A tyrosine in a target loop, able both to hydrogen-bond and to present an aromatic face, is the most distinctive residue of this site. The target is a Zn(2)-C6 fungal-type domain-containing protein from Bipolaris, possibly a single domain of it, and the binder is a 118-residue nanobody.

Target sequence: MPLRCPAGALPEAYRLICLRSLRCFARGLFRVDYSFGSEGSKKCNYCTQQKEKCSPVPEYVKEEFAAFVAAMDLLAAADASDEPEEHRPLARRMVEDAALVLVRRVQVTRSQEKELSVVGLLAASHQVLVEIRDGLRRLEGRVAAMESVVLASGKGPVPRPGGAAEEEEEEESMVSWSESDRRSLGPGSAEGSESEV

Starting nanobody: QVQLVESGGGLVQPGGSLRLSCVDSRSTFNPLAYNWYRQAPGKERELVAALGWGGSTKYADSVKGRFTISRDNAKNTVYLQMRDLKPEDTAVYYCNLIFLGDDYKTPWGQGTQVTVSS

Predicted complex (target, then binder):
Amino acid sequence: MPLRCPAGALPEAYRLICLRSLRCFARGLFRVDYSFGSEGSKKCNYCTQQKEKCSPVPEYVKEEFAAFVAAMDLLAAADASDEPEEHRPLARRMVEDAALVLVRRVQVTRSQEKELSVVGLLAASHQVLVEIRDGLRRLEGRVAAMESVVLASGKGPVPRPGGAAEEEEEEESMVSWSESDRRSLGPGSAEGSESEV
Amino acid sequence: QVQLVESGGGLVQPGGSLRLSCVDSRSTFNPLAYNWYRQAPGKERELVAALGWGGSTKYADSVKGRFTISRDNAKNTVYLQMRDLKPEDTAVYYCNLIFLGDDYKTPWGQGTQVTVSS
């Protein structure tokens, strides 16, 4: 059964070259064995040798991939020309540069997606904290109502320890903080990064 | 050393079809380009079809619409599907691969004979 191009992957590049192999081209490592050996294999030979995840080229770099394809075709033309030593260096540079642009766009896009995901998690966490705060304030109101009932039942007042300090409830409003914003730059989140190629 | 083996030729009537195959006997890096050439007796070798790295194709005007180049990377094989064959297509057909690396061109193989005759 033929493998289907996964959602979000660029069909033109699927099982032709993966992101890890493109990083090799961006570094000028042109001897990478980027081929996909069997029809059933989801990993290219290079990723298999490296024991690494083989990530397909994403759909959103279609134009960058077309530029890479054009550069590879120019390299083939230079190698077939009457003066390959004159044309090959420029053509190789064009392949390297096109691969670099593609890979960097993927890196930037994935970093932006990770930042948006962290922001979304922080927003959800904030909402949970707001609900906890509101729940605690409702409980405080019920306790105060119970105190009023006790006082109205005719028992003598009981001195309140720290009565003046009550207005300074530490509203945990601050929560505490900031347990979080201090790491907003996300170095640790980079470590959990999965989608690395 | 890269050795190319062409096959699939033969004798056909005008209007007939053949599919040529070319196998790279050494499993090396993927080629940058695949080419089919042909050479009729007394003539120079001419490019018939080319397949670029990303799948783009190029054909000689005399064969456009009749010939299709394709590849199967899993089998290291390139094909030339020929339809509506004409007597002027009679020639020895050769494949040629362009590689990234030390060996940019492969030696010509024996080729495969295609003869179109009534």

All structures and outcomes here come from computational prediction, and none is a laboratory measurement. Numbering runs sequentially along each chain, not by an antibody scheme. Each round edits the baseline, the best design so far.

At the start, the nanobody's CDR1 places F29 against target D33, N30 against target Y34 (the loop tyrosine), and L32 against target M72, L75 and A76. W53 of CDR2 sits among target L16, I17, Y34, F65, F68, V69 and M72. In CDR3, I98 meets target A76, L100 meets target F25, F30 and L75, and D102 pairs with target R31.

## Round 1: D102E

The binder with D102E should bind the target about as avidly as the baseline. The aspartate in CDR3 forms a salt bridge with target R31, whereas the longer glutamate finds no consistent partner. That bridge appears to contribute little, as is common for exposed charge pairs. D102 stays.

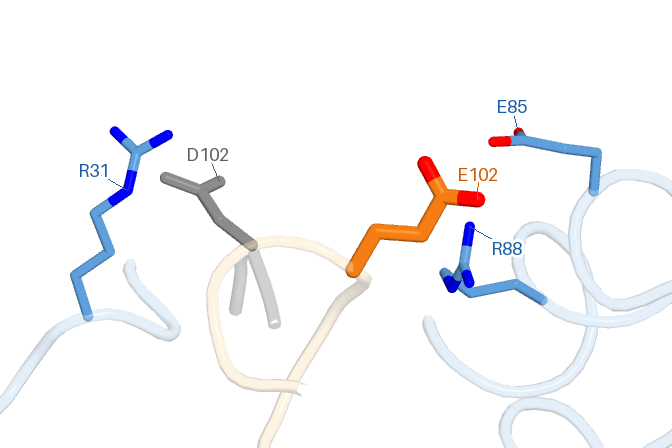
D102E near target R31, E85 and R88, with the old side chain gray, the new one orange and target residues blue. Throughout, dashed lines are the polar contacts of just the one model drawn; some don't hold up in repeat predictions, and the text doesn't count them.

## Round 2: L100A

L100A is thought to leave the binder about as able to bind the target. Leucine reaches target F25, F30 and L75, while alanine retains only F30. The contacts do not explain why losing this hydrophobic coverage has no clear cost. L100 stays.

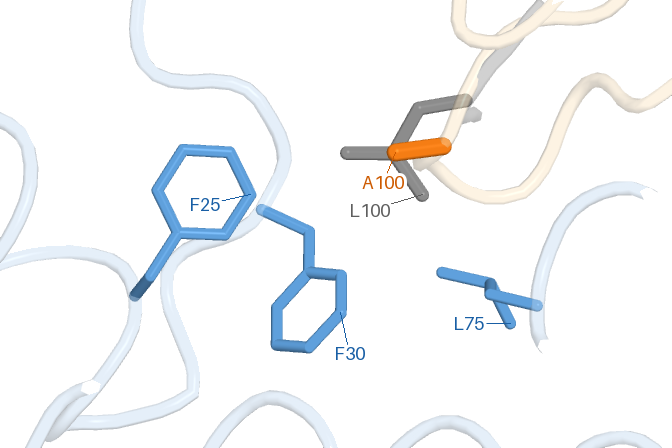
L100A with target F25, F30 and L75.

## Round 3: L100V

L100V leaves predicted binding essentially unchanged. Valine, like alanine, keeps the contact with target F30 and gives up F25 and L75. The baseline retains leucine, although filling this patch seems optional at this stage.

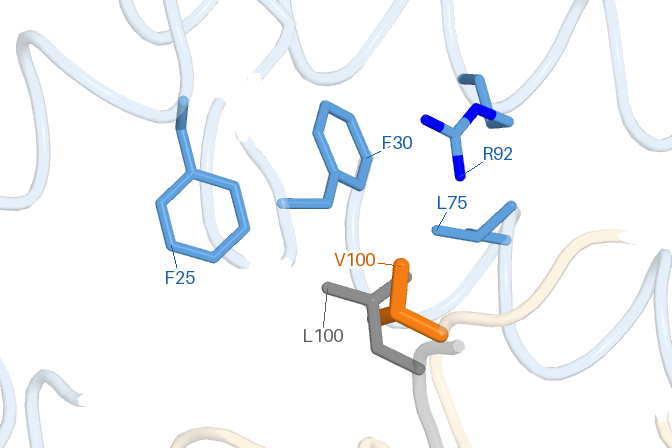
L100V with target F25, F30, L75 and R92.

## Round 4: S56K

Per the model, binding after S56K moves neither up nor down. This CDR2 serine only grazes target D73. Lysine could in principle pair with that acid, but it settles into no lasting contact, and the edit is dropped.

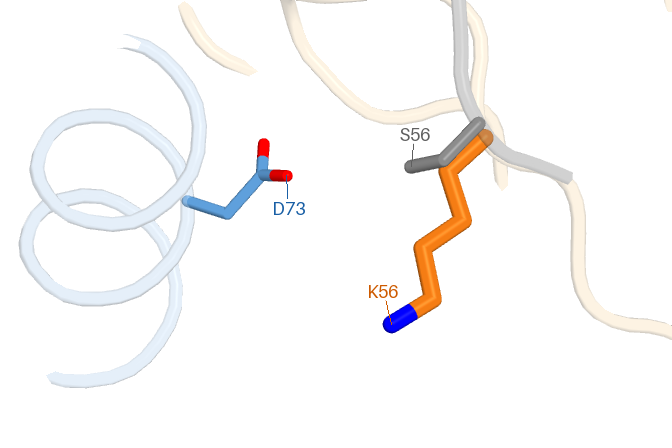
S56K beside target D73.

## Round 5: W53F+G101D

In a word, the prediction for W53F+G101D is better. In CDR2, phenylalanine keeps the tryptophan's contacts with target L16, I17, Y34, F68, V69 and M72. It gives up target F65, the hydrogen bond to Y34 and a backbone hydrogen bond with D73. In CDR3, a glycine that skims target R31 becomes an aspartate that lies against it and forms a salt bridge.

Backbone hydrogen bonds also appear, linking binder P31 to target Y34 and binder F99 and L100 to target R88. The loops may be seating more closely, but neither edit can take the credit alone. Both enter the baseline.

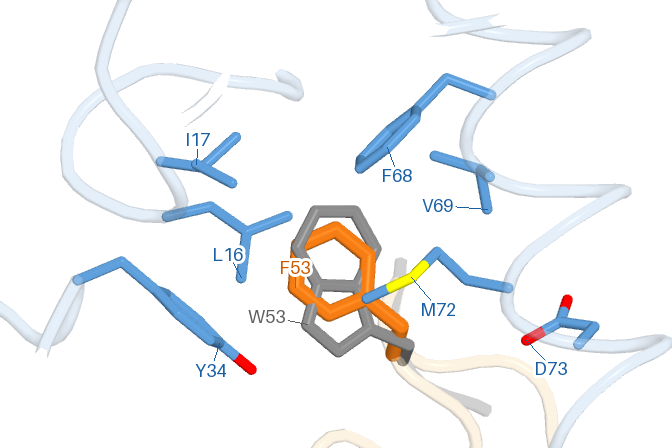
W53F among target L16, I17, Y34, F68, V69, M72 and D73.

## Round 6: P31E

P31E in the binder is predicted to weaken binding. The backbone hydrogen bond from this CDR1 position to target Y34 survives. Elsewhere, binder L100 trades target L75 for M72, and binder D102 comes against target R88. These shifts offer no clear cause, though proline's rigidity may help hold CDR1 in shape. P31 stays.

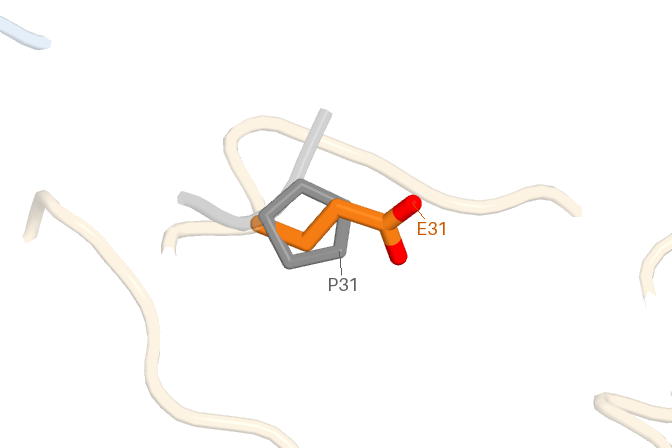
P31E, with no target residue close enough to be drawn.

## Round 7: F53V

The binder with F53V should bind far less avidly than the baseline. Phenylalanine occupies the hydrophobic pocket of target L16, I17, Y34, F68, V69 and M72; with valine, the model cannot place the nanobody reliably. Tryptophan and phenylalanine both support a complex, so the likely problem is that valine is too small to span the pocket. F53 stays.

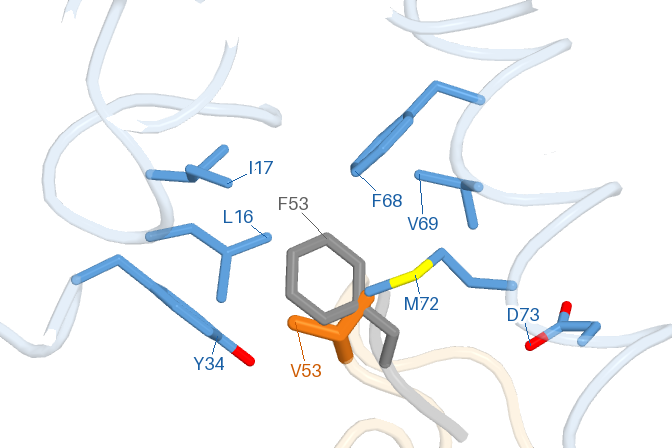
F53V with target L16, I17, Y34, F68, V69, M72 and D73.

## Round 8: D103Y

D103Y is thought to leave the binder roughly as able to bind. Tyrosine rests against target R31, which the CDR3 aspartate only brushes, and binder L100 gains target M72. However, binder D102 now lies near the like-charged target D79, possibly offsetting any benefit. The edit is not kept.

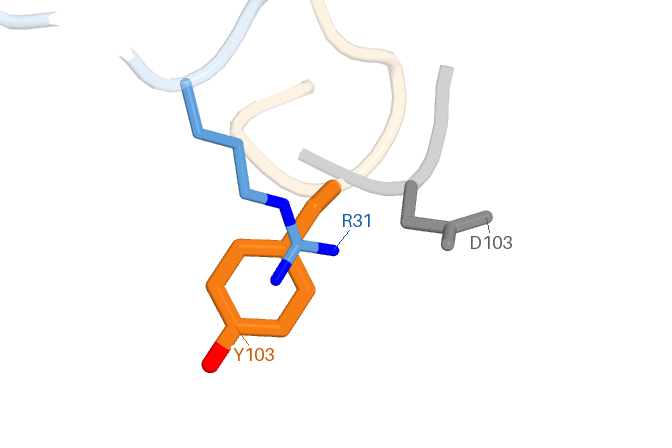
D103Y beside target R31.

## Round 9: F29L

F29L leaves predicted binding about where it is. In the current baseline, this CDR1 phenylalanine leans on target R31. Leucine hardly reaches the arginine, while binder L100 picks up target M72. The ring's contact seems dispensable, but with no gain from replacing it, F29 remains.

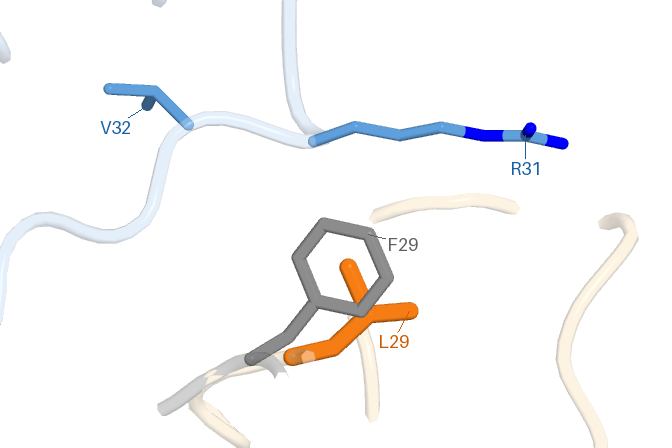
F29L with target R31 and V32.

## Round 10: L32I

Per the model, binding after L32I moves upward. Leucine in CDR1 contacts target M72, L75 and A76, and isoleucine keeps M72 and L75 but releases A76. The contacts alone do not account for the gain; the beta-branched side chain may fit the helix surface better or steady the loop. I32 joins the baseline.

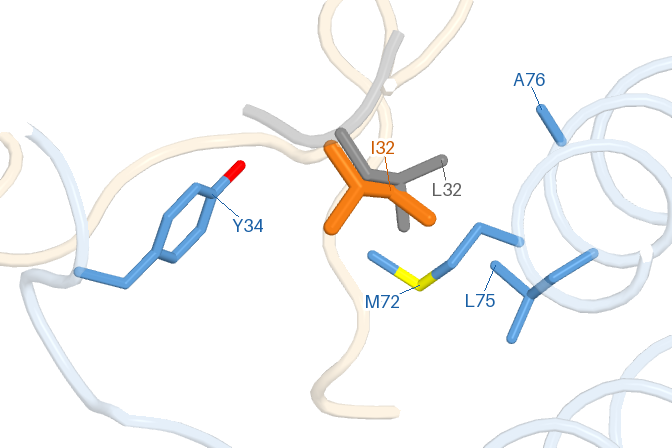
L32I with target Y34, M72, L75 and A76.

## Round 11: L100I

The predicted effect of L100I is, in a word, neutral. By now the CDR3 leucine contacts target F25, F30, L75 and V95, and its backbone hydrogen-bonds to target R88. Isoleucine preserves all of this except F25. In CDR1, binder N30 gains a hydrogen bond to target D33, and binder F29 loses target V32. Position 100 again looks tolerant, and leucine stays.

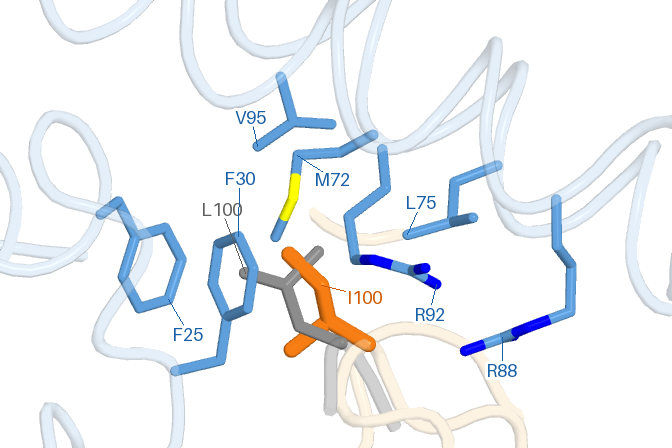
L100I among target F25, F30, M72, L75, R88, R92 and V95.

## Round 12: D101G+D103N

D101G+D103N in the binder is expected to weaken binding. Binder D101 lies against target R31, forms a salt bridge with it and makes a backbone hydrogen bond to target R88. Glycine only grazes target F30 and R88, and asparagine at 103 loses the aspartate's faint contact with R31.

Binder L100 also loses its bond to target R88, and binder F29 leaves target R31 and V32. In return, binder I32 gains target A76 and binder F53 a backbone hydrogen bond with target D73. Removing acids beside the arginines plausibly loosens CDR3, though this round cannot separate the edits. Neither is kept.

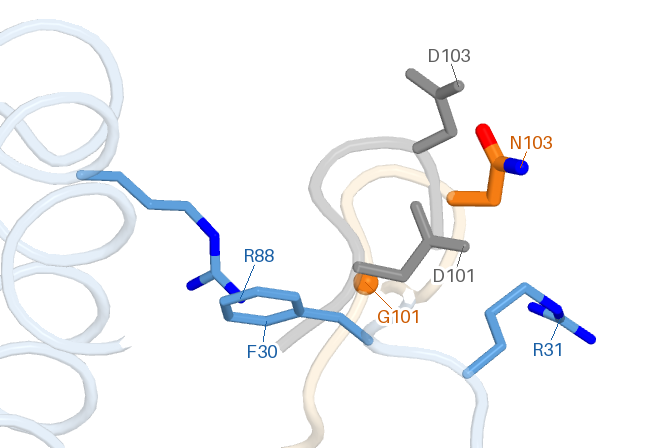
D101G+D103N with target F30, R31 and R88.

## Round 13: N30S

The binder with N30S should bind more avidly than the baseline. The CDR1 asparagine contacts target Y34 and S35 and hydrogen-bonds to S35. Serine keeps the Y34 contact and the S35 bond, and adds hydrogen bonds to target D33 and to the backbone of target Y34 and S35. Its own backbone also pairs with that of target V32. The shorter polar side chain probably lets the loops draw together. S30 is carried forward.

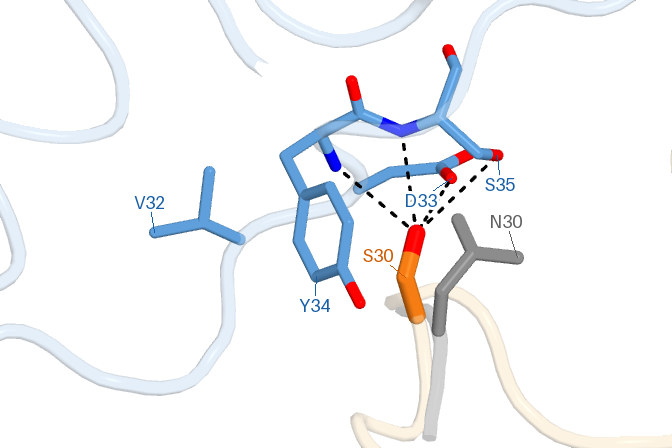
N30S against target V32, D33, Y34 and S35.

## Round 14: F99Y+L100F

F99Y+L100F is thought to leave the binder's ability to bind much the same. Both CDR3 positions keep their backbone hydrogen bonds to target R88. Phenylalanine at 100 retains target F25, F30, L75 and V95 and extends to target G28, L29, R92 and E96. Binder A74 also meets target G37, and binder D101 meets target F30. The broader footprint brings no predicted gain, so the baseline stands.

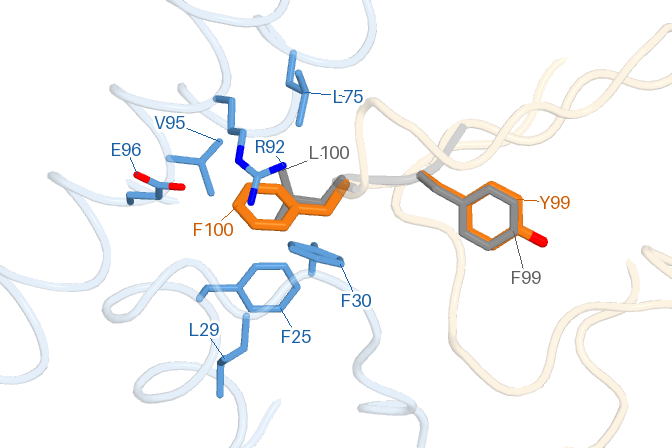
F99Y+L100F with target F25, L29, F30, L75, R92, V95 and E96.

## Round 15: D103N

D103N leaves predicted binding effectively unchanged. Aspartate and asparagine both make only glancing contact with target R31, so this CDR3 charge appears unimportant. Although the baseline now includes S30, the result points to D101G as the likelier cause of the loss in round 12. D103 stays.

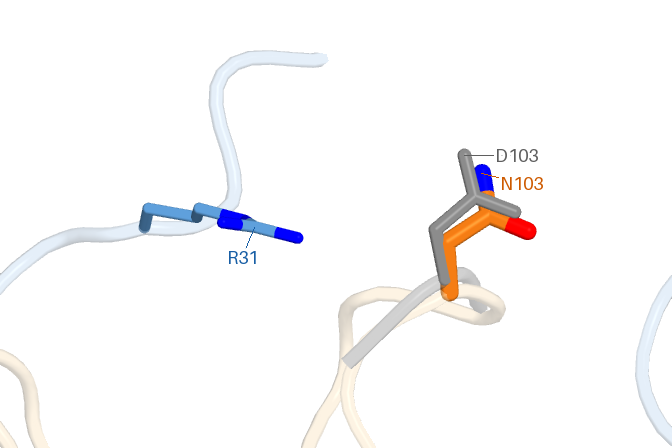
D103N beside target R31.

## The final design

The best design carries N30S+L32I+W53F+G101D. It is predicted to bind far better than the starting nanobody, and its interface is modelled with confidence.

Final nanobody: QVQLVESGGGLVQPGGSLRLSCVDSRSTFSPIAYNWYRQAPGKERELVAALGFGGSTKYADSVKGRFTISRDNAKNTVYLQMRDLKPEDTAVYYCNLIFLDDDYKTPWGQGTQVTVSS

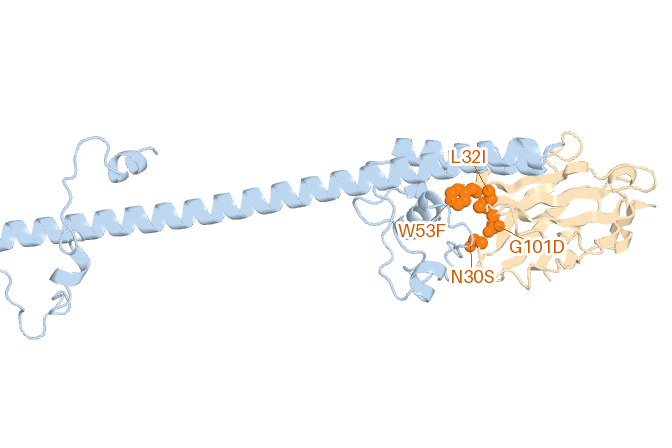
The final complex, with the target pale blue, the binder pale orange and side chains that differ from the start as orange spheres.

## What the target wants

The predictions favor a large aromatic side chain at binder position 53, filling the pocket of target L16, I17, Y34, F68, V69 and M72. In CDR1, they favor a small hydrogen-bonding serine at 30 against the target loop from V32 to S35, proline at 31, and isoleucine at 32 against target M72 and L75.

In CDR3, the evidence supports an aspartate at 101 paired with target R31, although that position is never edited alone. The backbone of binder 99 and 100 engages target R88, and in the final model binder D102 forms salt bridges with target R88 and R92. Position 100 accepts nonpolar side chains from alanine to phenylalanine, and the substitutions tried at binder 29, 56, 102 and 103 make little predicted difference.

The changes the predictions disfavor are shrinking binder 53 to valine above all, then replacing the proline at 31 with glutamate and, probably, removing the acid at 101.